# Designing an antibody against a Marinomonas plasmid stabilization protein

The starting design is an antibody Fv that meets its target, a Marinomonas plasmid stabilization system protein, through the heavy chain.

Target: MGSTAYGAECSDKKSMEVADEYSQALMNGEVFKRAKVLKRHHPSKRKEVASYIKAGDLYYTIYTLVSNDCVAHMIKRTKGRY

Starting design: VH: QVQLVQSGAEVKKPGSSVKVSCKASGGIFYSYNISWVRQAPGQGLEWMGWINPAAGRTNYAQKFQGRVIITADESSNTAYMELNSLKSEDTAVYYCAKASLSLSAGSGGHLDSFLDIWGQGTMVTVSS VL: DIVLTQTPLSLPVSLGDQASISCRSSQSLLHSNGNTYLHWYLQKPGQSPKLLIYKVSNRYSGVPDRFSGSGSGTDFTLKISRVEAEDLGVYFCSQNLYGTPPTFGAGTKLELK

This is the structural model for those sequences.
């Protein structure tokens, strides 16, 4: 059963913003490098975004999927690095 | 779809400890919080604490502070709840439950979180 | 801690009745982000709790539309438009307002007359 509910996409700028907000809240950390849109999906208009988070003494890359209505959730995370 | 499978029922003596496991499958373990909630026979639900496996942070209900230890092992996708100095009033079914985490624009940086998948429960009976 | 007071504690019904369950919070559950962090769960006999309604009025996936939630601030209501046998069990409200420990109401047992 396909969906035709995919509407306007979440802009790259907004996708990076919401991905960073998600990733900071998840890790209780702070952005140390500008986020990057890695992939754009069709027809869903979802975007994969990398966020770069320092939490405590460790540095993480958090990969999120951002929906066309700008909702972020995690797809994967690297191990922390010093 | 995430599934949470808990360790089996336990019978314990007062003063001892219990450690209940909660193994997650079908998802990304560090993308959600794990809460522990207990239910005494015929009673309501009582939140004990949660762990954020991604950050390694815990938060315990004041009633259990000093007696409960919640941990997570990312390599095995398993959370644990250890309750020490058991009393008869600790007799209950202990549940683990996951809180999926998402963030929408306009949320002010606060993750949406609610307990959407629950384990089957682990009966812990404390009797002399 | 935020106290949730449910009324009634026991609600006898006949199948097909409309049912209404109240949850009152000791303080507002409205966050400055505009969200209200009040949720409803059903625990059927012999089962673990299941999420029904999140953030006051949003039905969780797979929850029939005969369930509806409403309310604001401190006063919340769960309604079942036509009770079915599968709806019997204990209903809990819950809150997880950011900055406070999560808590549950004492439960409302929906049971046959």
């Amino acid at each position: 059963m396909g969906s035709t509910a995919y509407g306007a996409e979440c802009s790259d700028k907004k996708s990076m913003e919401v991905a960073d907000e998600y990733s900071q809240a998840l890790m209780n950390g702070e952005v140390f490098k500008r986020a990057k849109v890695l992939k754009r999906h069709h027809p869903s208009k979802r975007k994969e975004v990398a966020s770069y988070i320092k939490a405590g003494d460790l540095y993480y890359t958090i990969y999120t999927l951002v929906s066309n209505d700008c909702v972020a959730h995690m797809i994967k995370r690297t191990k922390g690095r010093y | 779809q995430v599934q949470l499978v808990q360790s089996g029922a336990e019978v314990k003596k007062p003063g001892s400890s219990v450690k209940v496991s909660c193994k997650a499958s079908g998802g990304i373990f560090y993308s959600y919080n794990i809460s522990w909630v207990r239910q005494a026979p015929g009673q309501g639900l009582e939140w004990m604490g949660w762990i954020n496996p991604a950050a390694g942070r815990t938060n315990y209900a004041q009633k259990f502070q000093g007696r409960v230890i919640i941990t997570a092992d990312e390599s095995s996708n398993t959370a644990y709840m250890e309750l020490n100095s058991l009393k008869s009033e600790d007799t209950a079914v202990y549940y683990c439950a996951k809180a999926s985490l998402s963030l929408s624009a306009g949320s002010g940086g606060h993750l949406d979180s609610f307990l959407d998948i629950w384990g089957q429960g682990t009966m812990v009976t404390v009797s002399s | 801690d935020i106290v949730l007071t449910q009324t009634p504690l026991s609600l006898p019904v006949s199948l097909g009745d409309q049912a209404s369950i109240s949850c009152r919070s000791s303080q507002s559950l409205l966050h400055s982000n505009g969200n209200t962090y009040l949720h409803w769960y059903l625990q059927k006999p012999g089962q673990s709790p299941k999420l029904l309604i999140y953030k006051v009025s949003n039905r969780y996936s797979g929850v029939p539309d005969r369930f509806s939630g409403s309310g604001s601030g401190t006063d919340f209501t769960l309604k079942i438009s036509r009770v079915e046998a599968e709806d019997l069990g204990v209903y809990f409200c819950s809150q997880n307002l950011y900055g406070t420990p999560p808590t549950f109401g004492a439960g409302t047992k929906l049971e046959l007359k």

Antibody residues are prefixed H: (heavy) or L: (light), target residues are unprefixed, and numbering is sequential along each chain. CDR-H3 lies against the helix bearing Glu21, Tyr22 and Ala25, and forms backbone hydrogen bonds with strand residues Cys70 and Ala72. CDR-H1 covers Met74 and Ile75, CDR-H2 meets Leu26 to Asn28, and framework H:Glu74 makes a salt bridge with Arg77.

All structures and outcomes here are computed predictions, not laboratory measurements. Each variant is built on and compared with the reference, the best design so far.

## Tryptophan in place of H:Ala54, leucine in place of H:Ser102

H:Ala54 touches Leu26 and hydrogen-bonds to Arg77 through its backbone; H:Ser102 grazes the target. Do these mutations improve affinity?

No, predicted affinity drops sharply, and no reliable pose emerges. Either larger side chain may lack room.

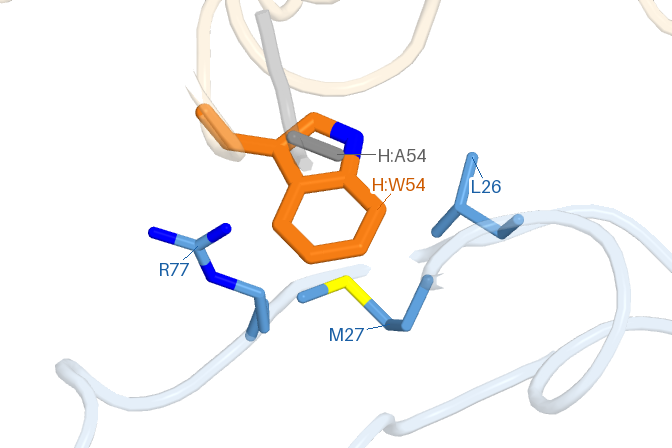
Tryptophan at H:54, overlaid on the reference pose near Leu26 and Arg77 (old side chain gray, new orange, target blue). In every panel, a dashed line is a polar contact in that particular model; the text goes by what most predictions agree on, which may be fewer bonds.

## Phenylalanine in place of H:Leu101, proline in place of H:Ser102

Both original residues brush Tyr22. What is this pair likely to do to binding?

Likely diminish it. The backbone bonds to Cys70 and Ala72 vanish, as does H:Leu111's contact with Tyr22. Proline's rigid backbone may distort the loop.

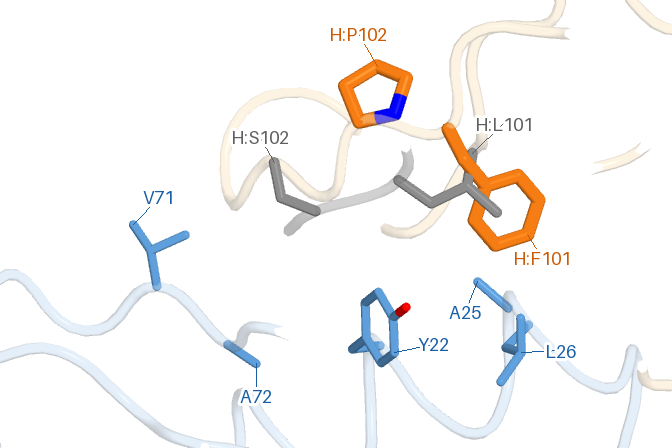
Phenylalanine at H:101 and proline at H:102, near Tyr22 and Ala72.

## Leucine in place of H:Tyr30, aspartate in place of H:Ser31, isoleucine in place of H:Ser102, tryptophan in place of H:Ala105

The first two contact Met74, and the tyrosine also bonds to Arg77's backbone. H:Ser102 skims Val71, while H:Ala105 bonds to Cys70. Is this bad news for binding?

Yes, predicted binding suffers badly, leaving no trustworthy pose. Added bulk may crowd the backbone pairing.

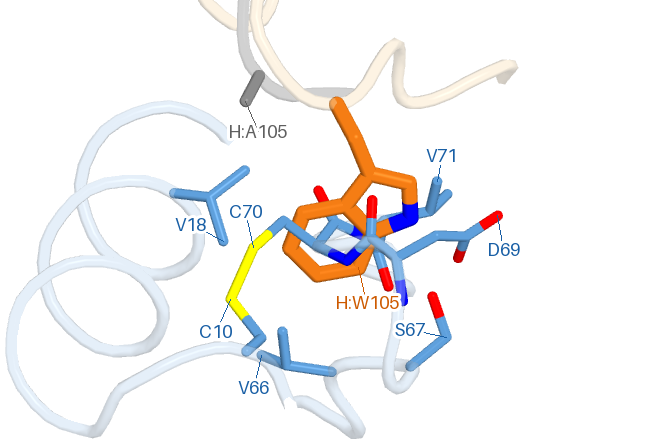
Tryptophan at H:105, overlaid on the reference pose near Val18 and Cys70.

## Glycine in place of H:Ser31, valine in place of H:Leu111

H:Ser31 rests on Met74, and H:Leu111 on Tyr22 and Ala25. How would you characterise the effect?

Unfavourable: predicted binding weakens and the pose becomes uncertain. Both side chains shrink, probably sacrificing packing.

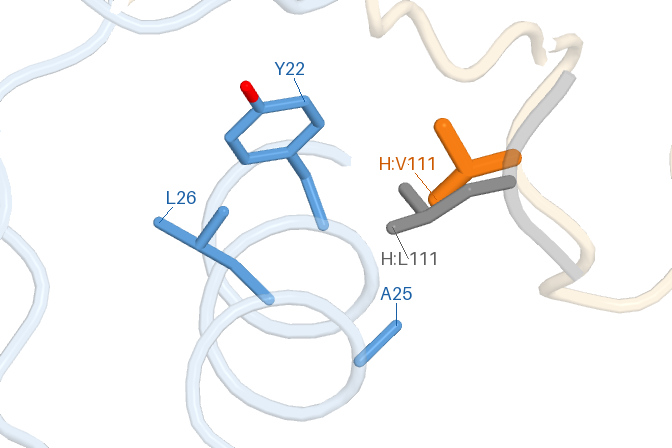
Valine at H:111, near Tyr22 and Ala25.

## Serine in place of H:Ala55, methionine in place of H:Leu103

H:Ala55 touches Met27; H:Leu103 lies against Glu21 and Tyr22. In which direction does this pair push binding?

Strongly upward in the prediction, making this the reference. Methionine keeps the Ala72 backbone bond and also reaches Val18, while serine only brushes its neighbours. The H:Ile28 contact with Ile75 and H:Ala54 bond to Arg77 lapse. Methionine's longer, flexible chain plausibly helps, though neither mutation is tested alone.

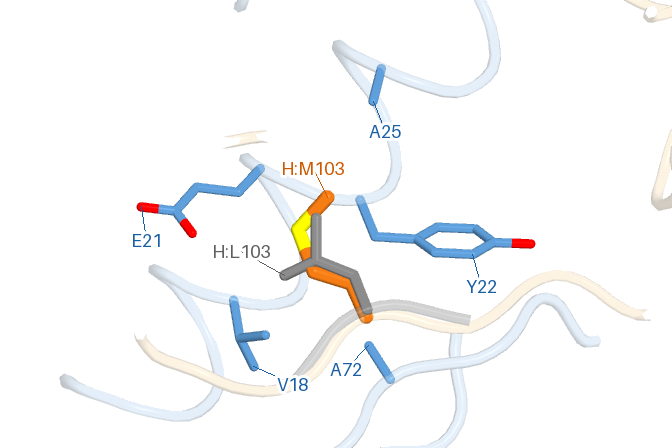
Methionine at H:103, near Val18, Glu21 and Tyr22.

## Glutamate in place of H:Tyr30, glycine in place of H:Met103

The tyrosine contacts Met74 and Arg77; the methionine spans Val18, Glu21 and Tyr22. Does affinity improve?

No, predicted affinity falls steeply. Glutamate only rests against Arg77. Glycine keeps the Ala72 bond but loses the helix contacts, suggesting that backbone pairing alone is insufficient.

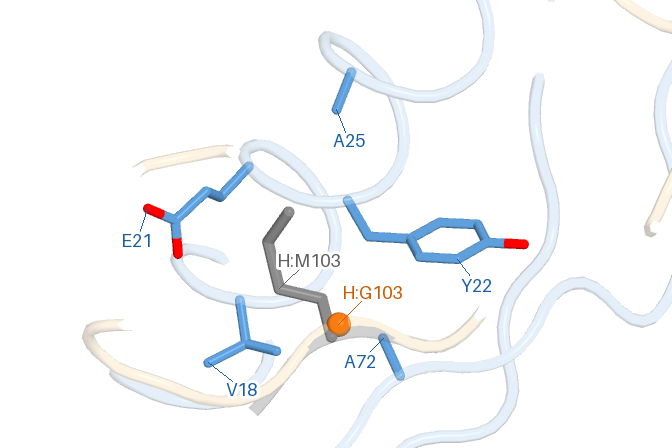
Glycine at H:103, near Val18, Tyr22 and Ala72.

## Arginine in place of H:Tyr30, aspartate in place of H:Met103

The same residues, covering Met74, Arg77 and the helix, both become charged. What is the likely effect on binding?

Likely a severe loss, with no dependable pose. Like charges may repel: arginine near Arg77, aspartate near Glu21.

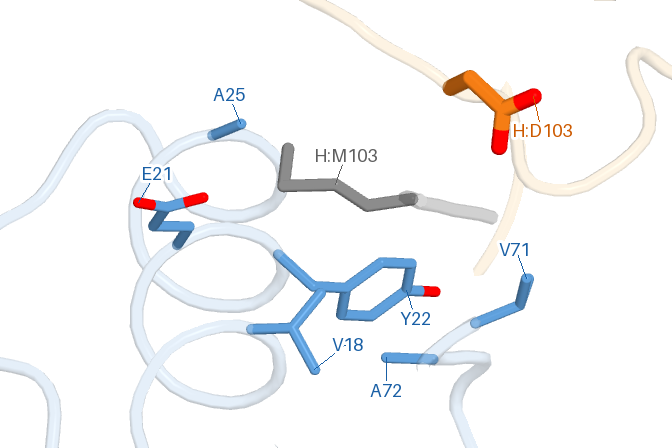
Aspartate at H:103, overlaid on the reference pose near Glu21 and Tyr22.

## Isoleucine in place of H:Asn52, leucine in place of H:Ser100, tyrosine in place of H:His110, glutamate in place of L:Pro102

Only H:Asn52 has a steady contact, a hydrogen bond to Leu26's backbone. Is this bad news for binding?

No, predicted binding rises, and all four mutations carry forward. Isoleucine merely grazes Leu26 and the others make no lasting contact. However, H:Ala54 regains Arg77, H:Ser55 settles against Met27 and H:Ala105 reaches Val18, so the benefit may be indirect.

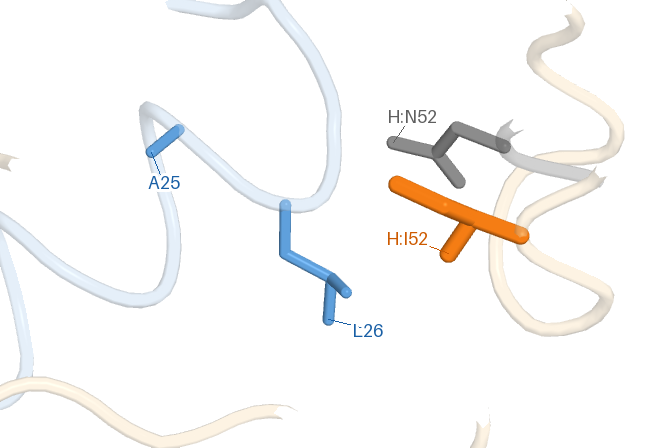
Isoleucine at H:52, near Ala25 and Leu26.

## Isoleucine in place of H:Arg57, arginine in place of H:Leu111

H:Arg57 bonds to Ala25's backbone and touches Asn28; H:Leu111 covers Tyr22 and Ala25. How would you characterise the effect?

Very unfavourable: predicted binding suffers and no clear pose remains. Isoleucine's side chain cannot hydrogen-bond, and arginine probably suits the nonpolar patch poorly.

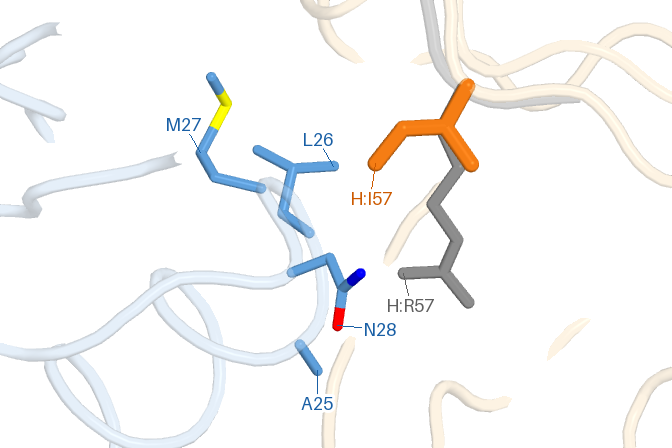
Isoleucine at H:57, overlaid on the reference pose near Ala25 and Asn28.

## Serine in place of H:Tyr30, alanine in place of L:Thr100

The tyrosine now leans only on Met74, and the threonine has no steady contact. Which way does binding move?

Upward in the prediction, giving a new reference. Serine touches the target lightly and alanine stays clear, but H:Leu100 now meets His73. A smaller residue at H:30 may let the loops settle, though the credit cannot be separated.

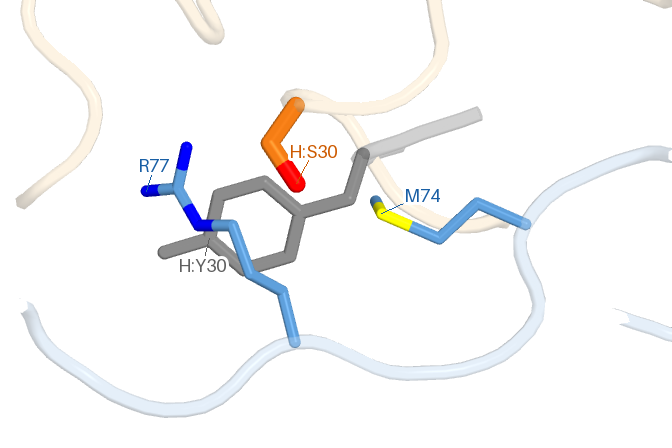
Serine at H:30, near Met74 and Arg77.

## Phenylalanine in place of H:Ser30, H:Arg57 and H:Leu101, arginine in place of H:Ser55

H:Ser30 and H:Arg57 graze the target, H:Ser55 contacts Met27, and H:Leu101's backbone bonds to Tyr22. Does affinity improve?

No, predicted affinity drops greatly. H:Phe101 adds packing against Tyr22 and Leu26, and H:Phe30 against Arg77, but Arg77 loses its salt bridge and its bond to H:Ala54. The bulk may displace these polar anchors.

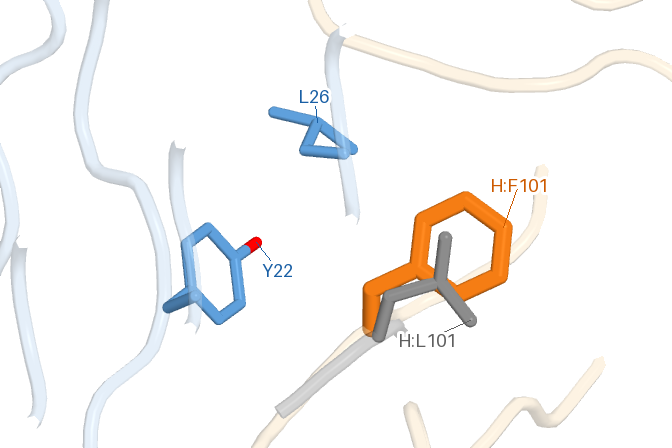
Phenylalanine at H:101, near Tyr22 and Leu26.

## Asparagine in place of H:Met103, leucine in place of H:Ser104

H:Met103 fits against the helix; H:Ser104 brushes Val18, Cys70 and Val71. What is likely to happen to binding?

It likely diminishes greatly, with no convincing pose. Short, polar asparagine probably cannot reproduce methionine's packing.

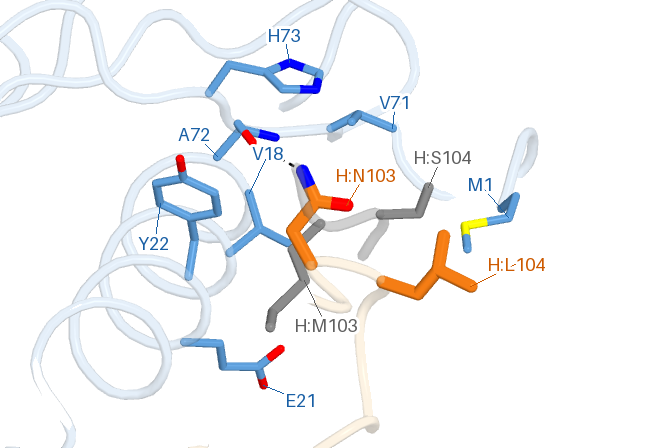
Asparagine at H:103 and leucine at H:104, near Val18, Tyr22 and Val71.

## Asparagine in place of H:Ser31, glutamine in place of H:Leu101, asparagine in place of H:Gly108, serine in place of H:Gly109

H:Ser31 touches Met74 and H:Gly108 skims Glu21, while the backbones of H:Leu101 and H:Gly109 bond to Tyr22 and Glu21 respectively. Is this bad news for binding?

Yes, predicted binding suffers heavily, and the pose is unresolved. The loop may need its flexible glycines, although any of the four mutations could be responsible.

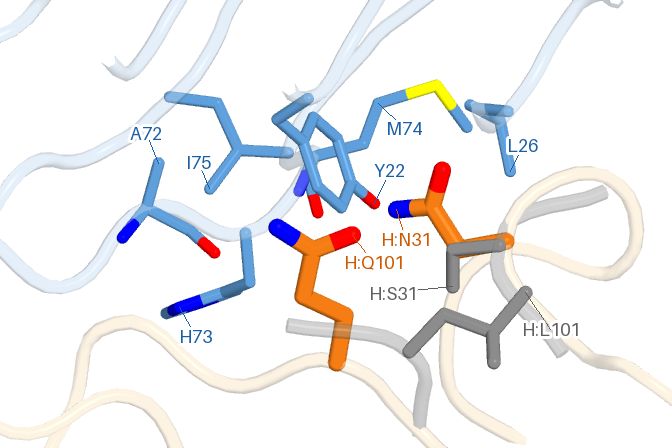
Glutamine at H:101 and asparagine at H:31, overlaid on the reference pose near Tyr22 and Met74.

## Arginine in place of H:Leu101, glutamine in place of H:Leu111

Both leucines engage Tyr22, the first through its backbone. How would you characterise the effect?

Strongly unfavourable for predicted binding, without a credible pose. Polar groups are probably costly to bury here.

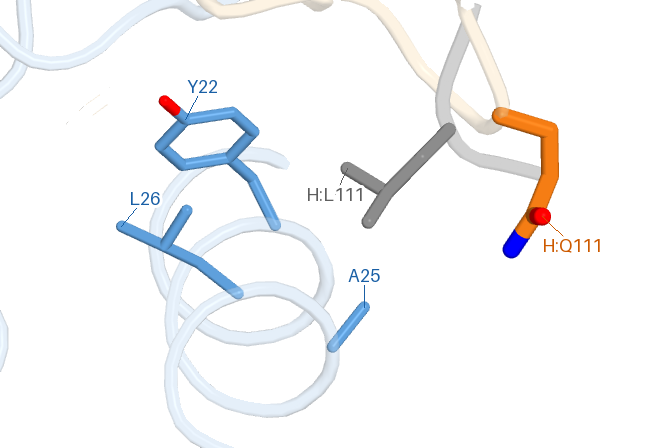
Glutamine at H:111, overlaid on the reference pose near Tyr22 and Ala25.

## Glycine in place of H:Ile28, arginine in place of H:Leu111

H:Ile28 sits against Ile75, and H:Leu111 against Tyr22 and Ala25. In which direction is binding pushed?

Far downward in the prediction, with no settled pose. Removing two hydrophobic contacts at once is the likely cause.

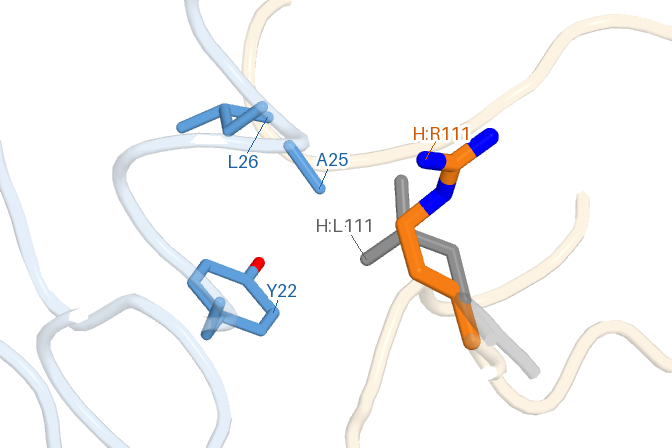
Arginine at H:111, near Tyr22 and Ala25.

## Glycine in place of H:Ser55, valine in place of H:Leu111

H:Ser55 contacts Met27; H:Leu111 covers Tyr22 and Ala25. Does affinity improve?

No, predicted affinity drops sharply. Glycine only skims Leu26 and Met27, while valine grazes Ala25 and loses Tyr22. Valine is nonpolar but apparently too short.

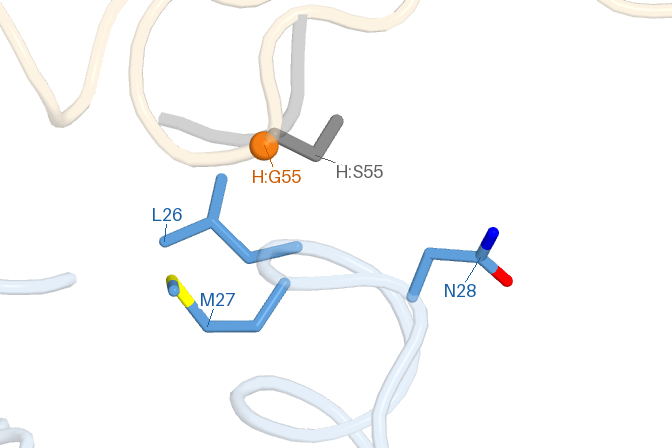
Glycine at H:55, near Leu26 and Met27.

## The final design and what the target wants

The best design carries H:Ser30, H:Ile52, H:Ser55, H:Leu100, H:Met103, H:Tyr110, L:Ala100 and L:Glu102. Its modelled interface is confident, and its predicted binding is far better than the start's.

Final design: VH: QVQLVQSGAEVKKPGSSVKVSCKASGGIFSSYNISWVRQAPGQGLEWMGWIIPASGRTNYAQKFQGRVIITADESSNTAYMELNSLKSEDTAVYYCAKALLSMSAGSGGYLDSFLDIWGQGTMVTVSS VL: DIVLTQTPLSLPVSLGDQASISCRSSQSLLHSNGNTYLHWYLQKPGQSPKLLIYKVSNRYSGVPDRFSGSGSGTDFTLKISRVEAEDLGVYFCSQNLYGAPETFGAGTKLELK

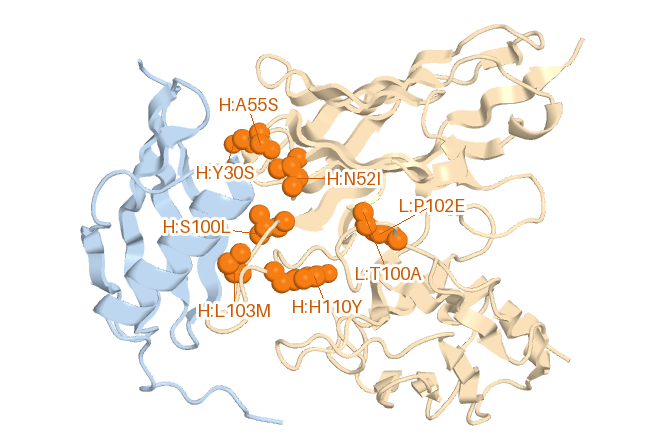
The final complex, target pale blue and antibody pale orange, with changed side chains as orange spheres.

The predictions favour nonpolar side chains with enough reach on the helix: methionine at H:103 against Val18, Glu21 and Tyr22, and leucine at H:111 against Tyr22 and Ala25. They also favour preserving CDR-H3's backbone bonds to Glu21, Tyr22, Cys70 and Ala72, with leucine at H:101, small residues at H:102, H:104 and H:105, and both H:Gly108 and H:Gly109.

Around that core, H:Leu100 meets His73, H:Ser31 meets Met74, H:Ile28 meets Ile75, and H:Ala54 and H:Glu74 hold Arg77. Serine suits H:30 and H:55.

Because mutations always come in groups, these preferences are inferences. The predictions argue against shorter or polar side chains at H:103 and H:111, and against bulk that disturbs the backbone pairing or the Arg77 contacts.